The target is a putative Se/S carrier protein-like domain-containing protein from Bacillota.

Target sequence: MTTCAVFRSRSQALSFASRLSASGVRVSVVPAPKEAGIGCGLCVKFSSRDYSKARTILSMYGYDSFRGFFG

Starting minibinder sequence: SLRARFGRGVPSIIPEMRELYERMPPELRAKVREKLARRGPPGASDDERFDRVLEEYGEDIRIAFKIVARQHPDASEEEMRRRMAEQILTLLN

Predicted structure:
């Protein structure tokens, strides 16, 4: 099962992906799915088992373009 | 190699990214070229448009490379070019 963290900002998506990857989580950066309803944006995909690490990183850094988790 | 070249800072990767553009799989290069056509002044060459994108997106491309390289330590140079071309397309979306 995968979770998709959706961002409107390219730089923020990559920063989040980099930090999550550095913590040992395997990630993919892909276009945001159209079902997310944001038009143009990026999605950082990771295993749902790593959701708490993803939440921790989001709480530690200011990602004002984060739009939510999808999937 | 891409790994050695992408380990440097953003200004140092611009020539290597031009080489990546020229040596990426042709089908991916065509897609990148389509994205580039929407950028830059009228009459600019593909090289000029790509250089402009690298100046604007260079740090993001370098971050993407670090992620891909970490996750695929045994990928060939050819596979790394394909993966980086796909990441560039994602970033130009």
């Amino acid at each position: 099962m995968t979770t998709c963290a959706v961002f409107r900002s390219r730089s923020q998506a990559l920063s989040f992906a980099s930090r999550l990857s550095a913590s040992g989580v395997r990630v993919s950066v892909v276009p945001a799915p159209k079902e997310a309803g944001i038009g143009c944006g990026l999605c950082v995909k990771f295993s749902s088992r790593d959701y708490s690490k993803a939440r921790t990183i989001l709480s530690m850094y200011g990602y004002d373009s984060f739009r939510g988790f999808f999937g | 190699s891409l790994r050695a070249r992408f380990g440097r800072g953003v200004p140092s990767i611009i020539p290597e990214m031009r080489e990546l553009y020229e040596r990426m799989p042709p089908e991916l290069r065509a897609k990148v070229r389509e994205k580039l056509a929407r950028r830059g002044p009228p009459g600019a060459s593909d090289d000029e448009r790509f250089d402009r994108v690298l100046e604007e997106y260079g740090e993001d491309i370098r971050i993407a490379f670090k992620i891909v390289a970490r996750q695929h330590p045994d990928a060939s140079e050819e596979e790394m070019r394909r993966r980086m071309a796909e990441q560039i397309l994602t970033l130009l979306n």

All structures and binding changes here are computed predictions, not laboratory measurements.

The first design makes the swap D60->W in the binder's fourth helix. D60 forms a salt bridge with target R10, hydrogen bonds to target S11 and rests against target L14. One would expect this variant to bind far more weakly than the start, which remains the current lead. No reliable bound arrangement emerges, probably because tryptophan replaces a compact, charged partner for R10 with a bulky, neutral ring.

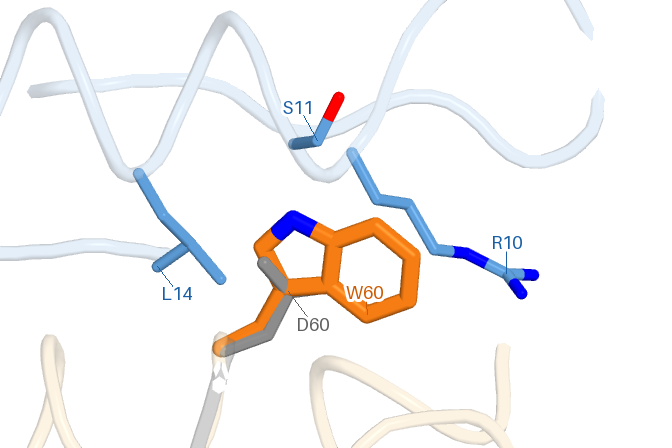
D60->W beside target R10, S11 and L14, with the old side chain gray, the new one orange and target residues blue. Throughout, dashed lines are the polar contacts of just the one model drawn; a bond that most other predictions lack is treated as absent in the text.

Next comes R83->L/T90->I in the fifth helix. R83 has no lasting target contact, while T90 lies against target V29, V30 and P31. Bearing these swaps, the binder is predicted to bind more strongly and becomes the current lead. I90 touches target V30 and P31, and binder Y57 loses its hydrogen bond to target R10. A nonpolar side chain plausibly suits this hydrophobic strand, though neither swap is tested alone.

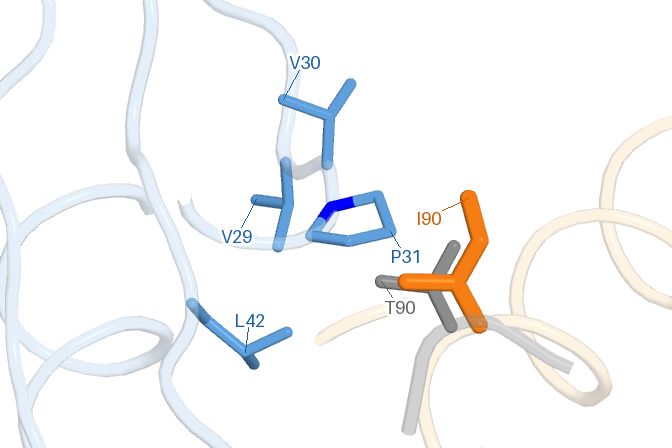
T90->I beside target V29, V30, P31 and L42.

Q71->W changes a fourth-helix glutamine that touches and hydrogen bonds to target R26 and V27. Swap in tryptophan and the design ends up a stronger predicted binder, taking over as the current lead. W71 keeps the backbone hydrogen bond to target R26, lies along the target's G24, V25 and R26, and hydrogen bonds to target S21. Nearby, binder I67 trades target S18 for V27, and binder R70 now bonds to the backbone of target S21. The broad indole ring may cover this loop better than glutamine does.

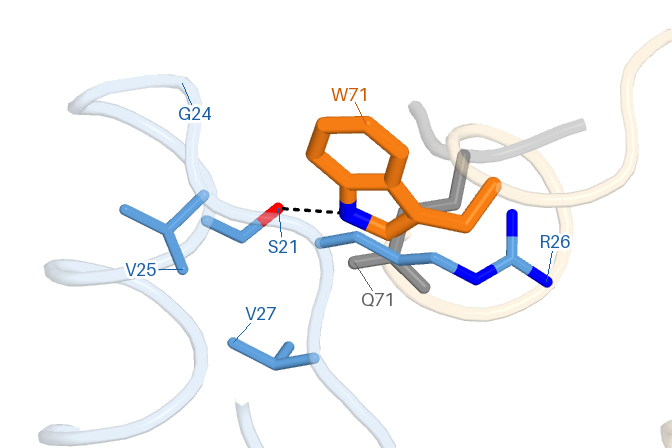
Q71->W beside target S21 and G24 through V27.

In Y57->W/I90->V/N93->Q, the old tyrosine touches target R10, the isoleucine touches target V30 and P31, and the terminal asparagine has no stable partner. Binding is expected to rise, and all three swaps join the current lead. W57 stays against target R10, V90 adds target V29, and Q93 reaches target C40 and hydrogen bonds to the backbone of target G41. Glutamine's extra reach and valine's fit could both help, but the credit cannot be divided among the three.

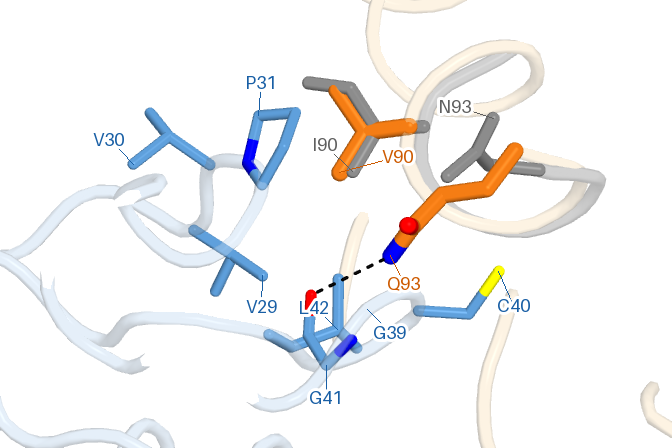
I90->V/N93->Q beside target V29 through P31 and G39 through L42.

E59->R/I63->L/L89->F alters I63, which touches target L14, and two residues without lasting target contacts. After these swaps, the binder is predicted to bind more loosely, so the current lead stays. L63 still touches L14, and R59 and F89 find no partner. Other contacts shift both ways, with binder I67 losing target V27 and binder V90 losing target V29, but no single cause stands out.

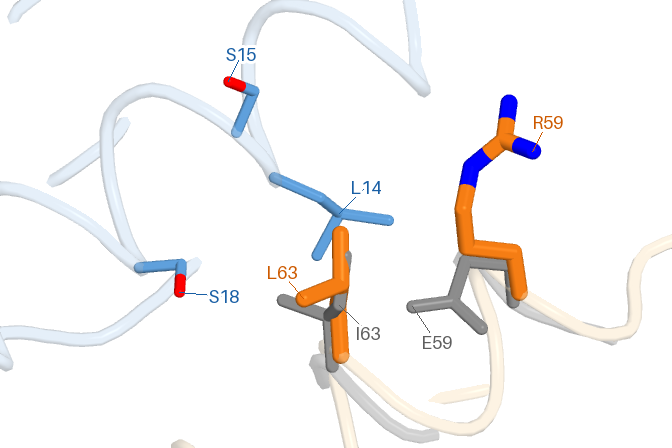
E59->R/I63->L beside target L14, S15 and S18.

E59->D/I63->L/W71->Q changes the unengaged E59, I63 on target L14, and W71 on the target's G24 to R26 loop. Predicted binding is diminished, and the swaps are dropped. L63 touches target L14 and S18, while Q71 makes hydrogen bonds but leaves target G24 and V25 uncovered. That loss may contribute, as may the leucine.

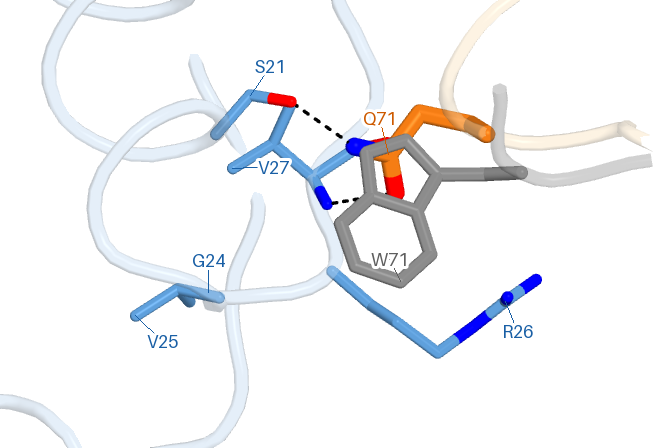
W71->Q beside target S21 and G24 through V27.

I67->M replaces a fourth-helix residue nestled against target A17 and V27. One would expect this variant to bind far more weakly than the current lead. M67 keeps target A17 but exchanges V27 for S21. The branched isoleucine may fill the space between the target's helix and loop in a way that long, flexible methionine cannot.

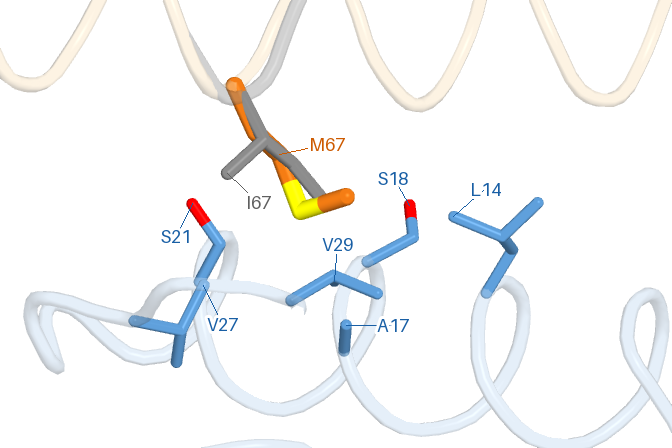
I67->M among target L14, A17, S18, S21, V27 and V29.

W71->Q on its own removes the ring that lies along target G24, V25 and R26. Bearing this swap, the binder is predicted to bind less strongly, so W71 stays. Q71 contacts target R26 and V27, and binder I67 slips from target V27 to S18. This supports the idea that tryptophan helps by covering the loop and perhaps by positioning I67.

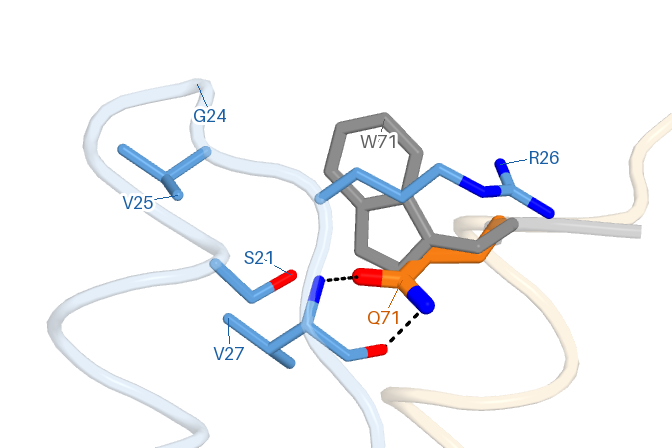
W71->Q with target S21, G24, V25, R26 and V27.

R5->N/D47->E/W71->Q removes the same loop-covering ring and changes two residues that have no regular contact with the target. With these swaps, the design ends up with about the same predicted binding as the current lead, which is kept. Q71 hydrogen bonds to target S21, R26 and V27, while N5 and E47 stay unengaged. The contacts do not explain why losing tryptophan is tolerated here, so its advantage may depend on the rest of the binder.

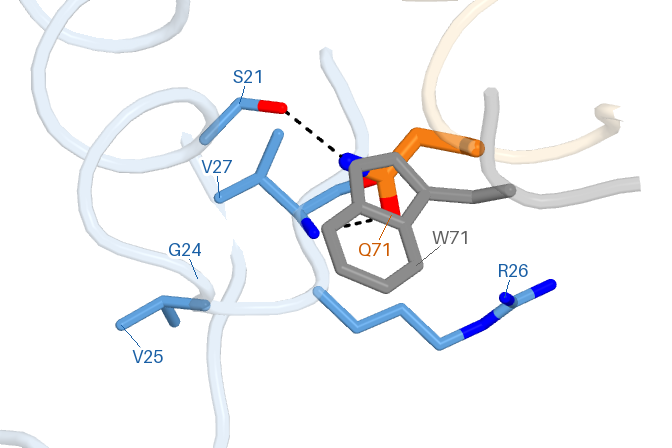
W71->Q near target S21 and G24 through V27.

D60->Q/I67->M changes both the partner of target R10 and S11 and the residue against target A17 and V27. Binding is expected to fall sharply from that of the current lead. The binder cannot be placed on the target with confidence. Since I67->M is very costly alone, the share due to glutamine is unclear.

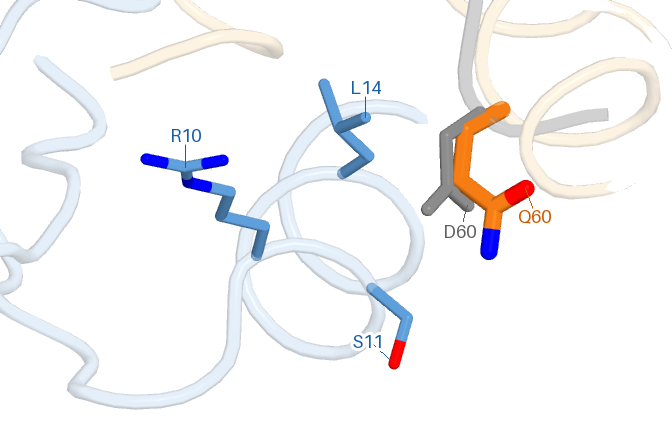
D60->Q beside target R10, S11 and L14.

D60->Q/I63->L pairs the same change at the salt bridge with one at I63, which rests on target L14. After these swaps, the modelled binder holds on more loosely than the current lead. Q60 keeps the hydrogen bond to target S11, and both new residues touch target L14, but the salt bridge is gone and binder R39 sits near the like-charged target R10. Glutamine seems to do only part of aspartate's job, though L63 may share the blame.

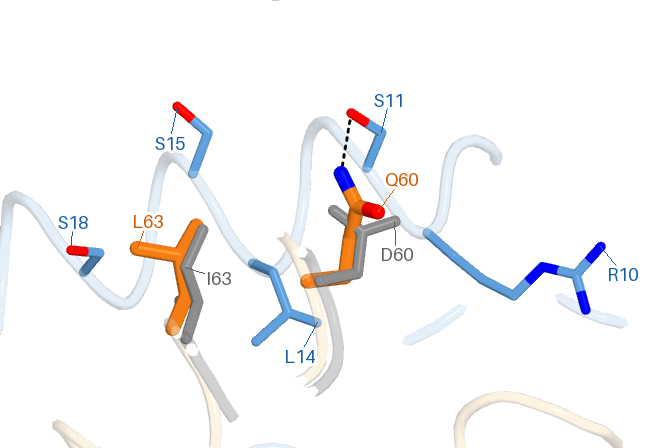
D60->Q/I63->L beside target R10, S11, L14, S15 and S18.

D60->L/I67->W/W71->Q replaces the residues facing target R10, target A17 and V27, and the target's G24 to R26 loop, respectively. Predicted binding is greatly diminished relative to the current lead. No dependable complex is found, so lost charge pairing and crowding at position 67 are only plausible causes.

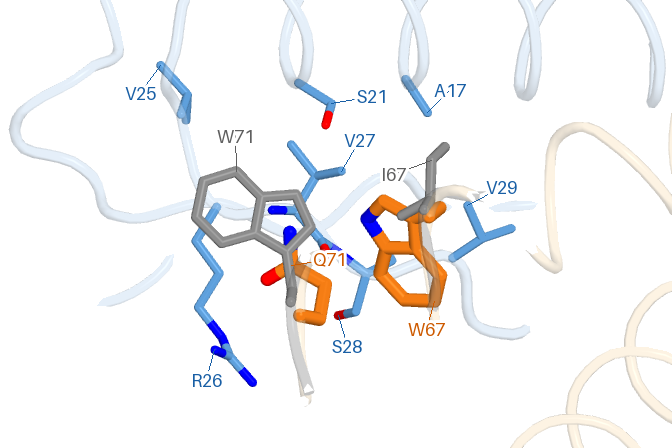
I67->W/W71->Q laid onto the current lead's pose, near target A17, S21 and V25 through V29.

W57->Q/D60->W/I67->F alters two residues touching target R10 and one touching target A17 and V27. One would expect this variant to bind much more weakly than the current lead. Its placement is uncertain, as with D60->W alone, which could account for the loss without revealing anything about the other swaps.

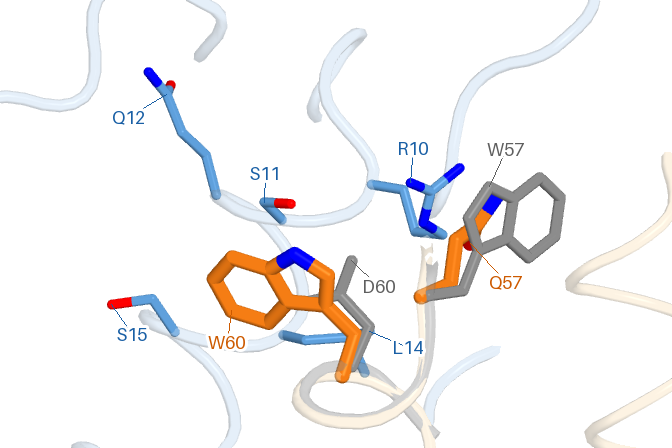
W57->Q/D60->W overlaid on the current lead's pose, near target R10, S11, Q12, L14 and S15.

In I67->K/R70->F/Q93->M, the old isoleucine touches target A17 and V27, while R70 and Q93 hydrogen bond to the backbones of target S21 and G41, respectively. Bearing these swaps, the binder is predicted to bind far less strongly than the current lead. No trustworthy contacts can be read. Putting a charge in a nonpolar site while removing polar side chains elsewhere is a likely explanation.

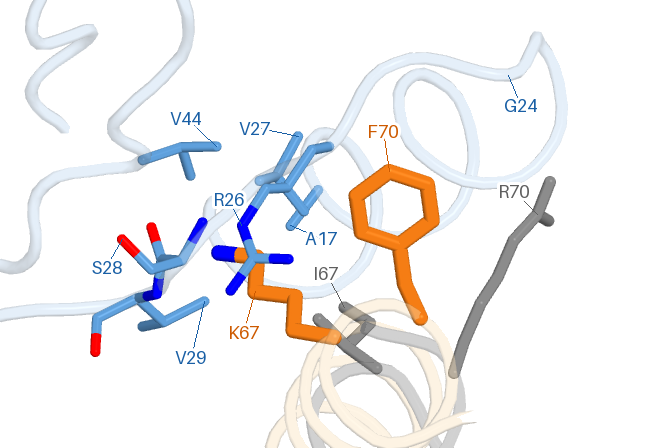
I67->K/R70->F laid onto the current lead's pose, near target A17, G24, R26 through V29, and V44.

D60->K reverses the charge of the residue paired with target R10 and S11. Swap in lysine and the design ends up a far weaker predicted binder than the current lead. It settles into no convincing position, consistent with repulsion replacing the salt bridge.

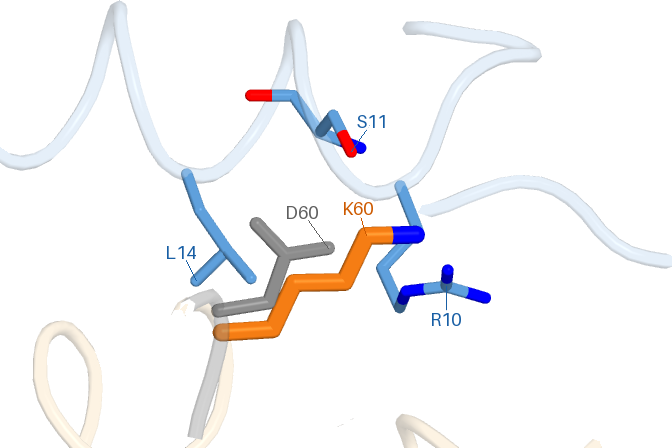
D60->K overlaid on the current lead's pose, near target R10, S11 and L14.

A64->Y changes a fourth-helix alanine that only grazes target L14. Binding is expected to fall far below that of the current lead. Y64 touches target L14 and V29 and hydrogen bonds to the V29 backbone, but binder Q87 loses its own bond to that backbone and binder I67 loses target V27. The large ring appears to gain contacts by disturbing those around it.

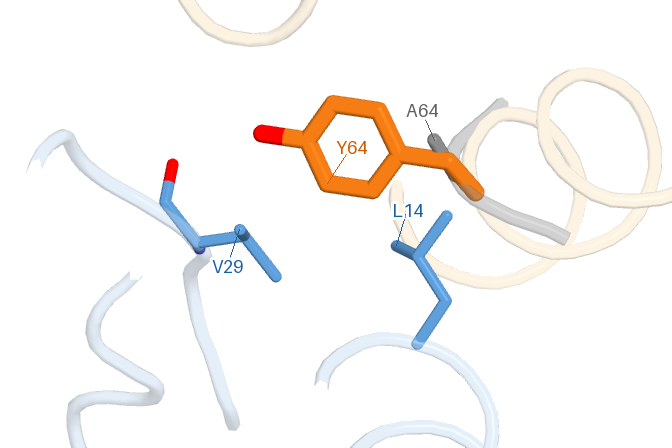
A64->Y beside target L14 and V29.

A64->I puts a branched, nonpolar side chain at the same spot by target L14. After this swap, the binder is predicted to bind much more loosely than the current lead. I64 presses against L14, while binder D60 loses its contact and hydrogen bond with target S11. Together, the two swaps at 64 suggest there is little room for more than alanine.

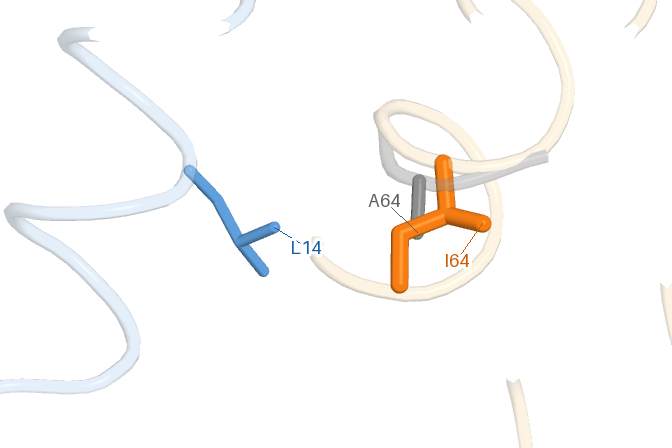
A64->I beside target L14.

I67->A shortens the side chain that meets target A17 and V27. Predicted binding is greatly diminished, and the current lead stands. There is no reliable complex to inspect, but alanine probably leaves a gap. Since methionine also fares badly, this site seems to need a particular shape as well as nonpolar character.

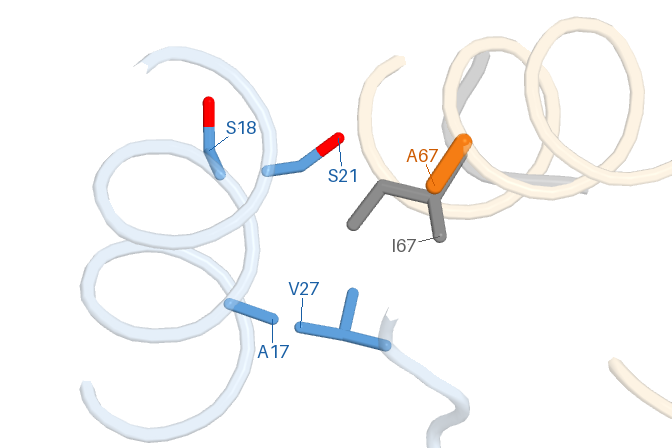
I67->A laid onto the current lead's pose, near target A17, S18, S21 and V27.

The best design overall carries Y57->W/Q71->W/R83->L/T90->V/N93->Q relative to the start. It is predicted to bind far better, with a confidently modelled interface.

Final sequence: SLRARFGRGVPSIIPEMRELYERMPPELRAKVREKLARRGPPGASDDERFDRVLEEWGEDIRIAFKIVARWHPDASEEEMRRLMAEQILVLLQ

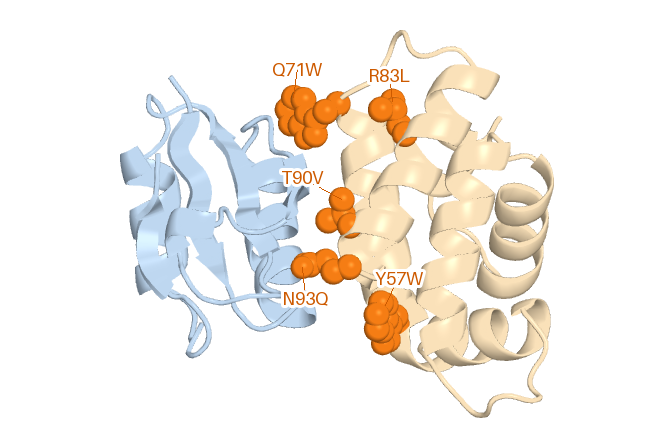
The whole final complex, with the target pale blue, the binder pale orange and side chains that differ from the start as orange spheres.

The predictions favor a binder whose fourth helix fits closely against the target's R10 to S21 helix and the loop after it. They favor aspartate at binder position 60 to pair with target R10 and S11, a small alanine at 64 beside target L14, and isoleucine at 67 against target A17 and V27. Tryptophan at 71 covers the target's G24 to R26 loop and usually beats glutamine. Isoleucine is the safer choice at 63, although leucine appears only alongside other swaps.

Around this core, the favored design sets W57 and L91 against target R10 and a nonpolar V90 on the target's V29 to P31 strand, while polar R70, Q87 and Q93 hydrogen bond to the target backbone. None of these is tested on its own. The predictions argue against removing or reversing the charge at 60, adding bulk at 64, or reshaping 67, even when the replacement makes new contacts.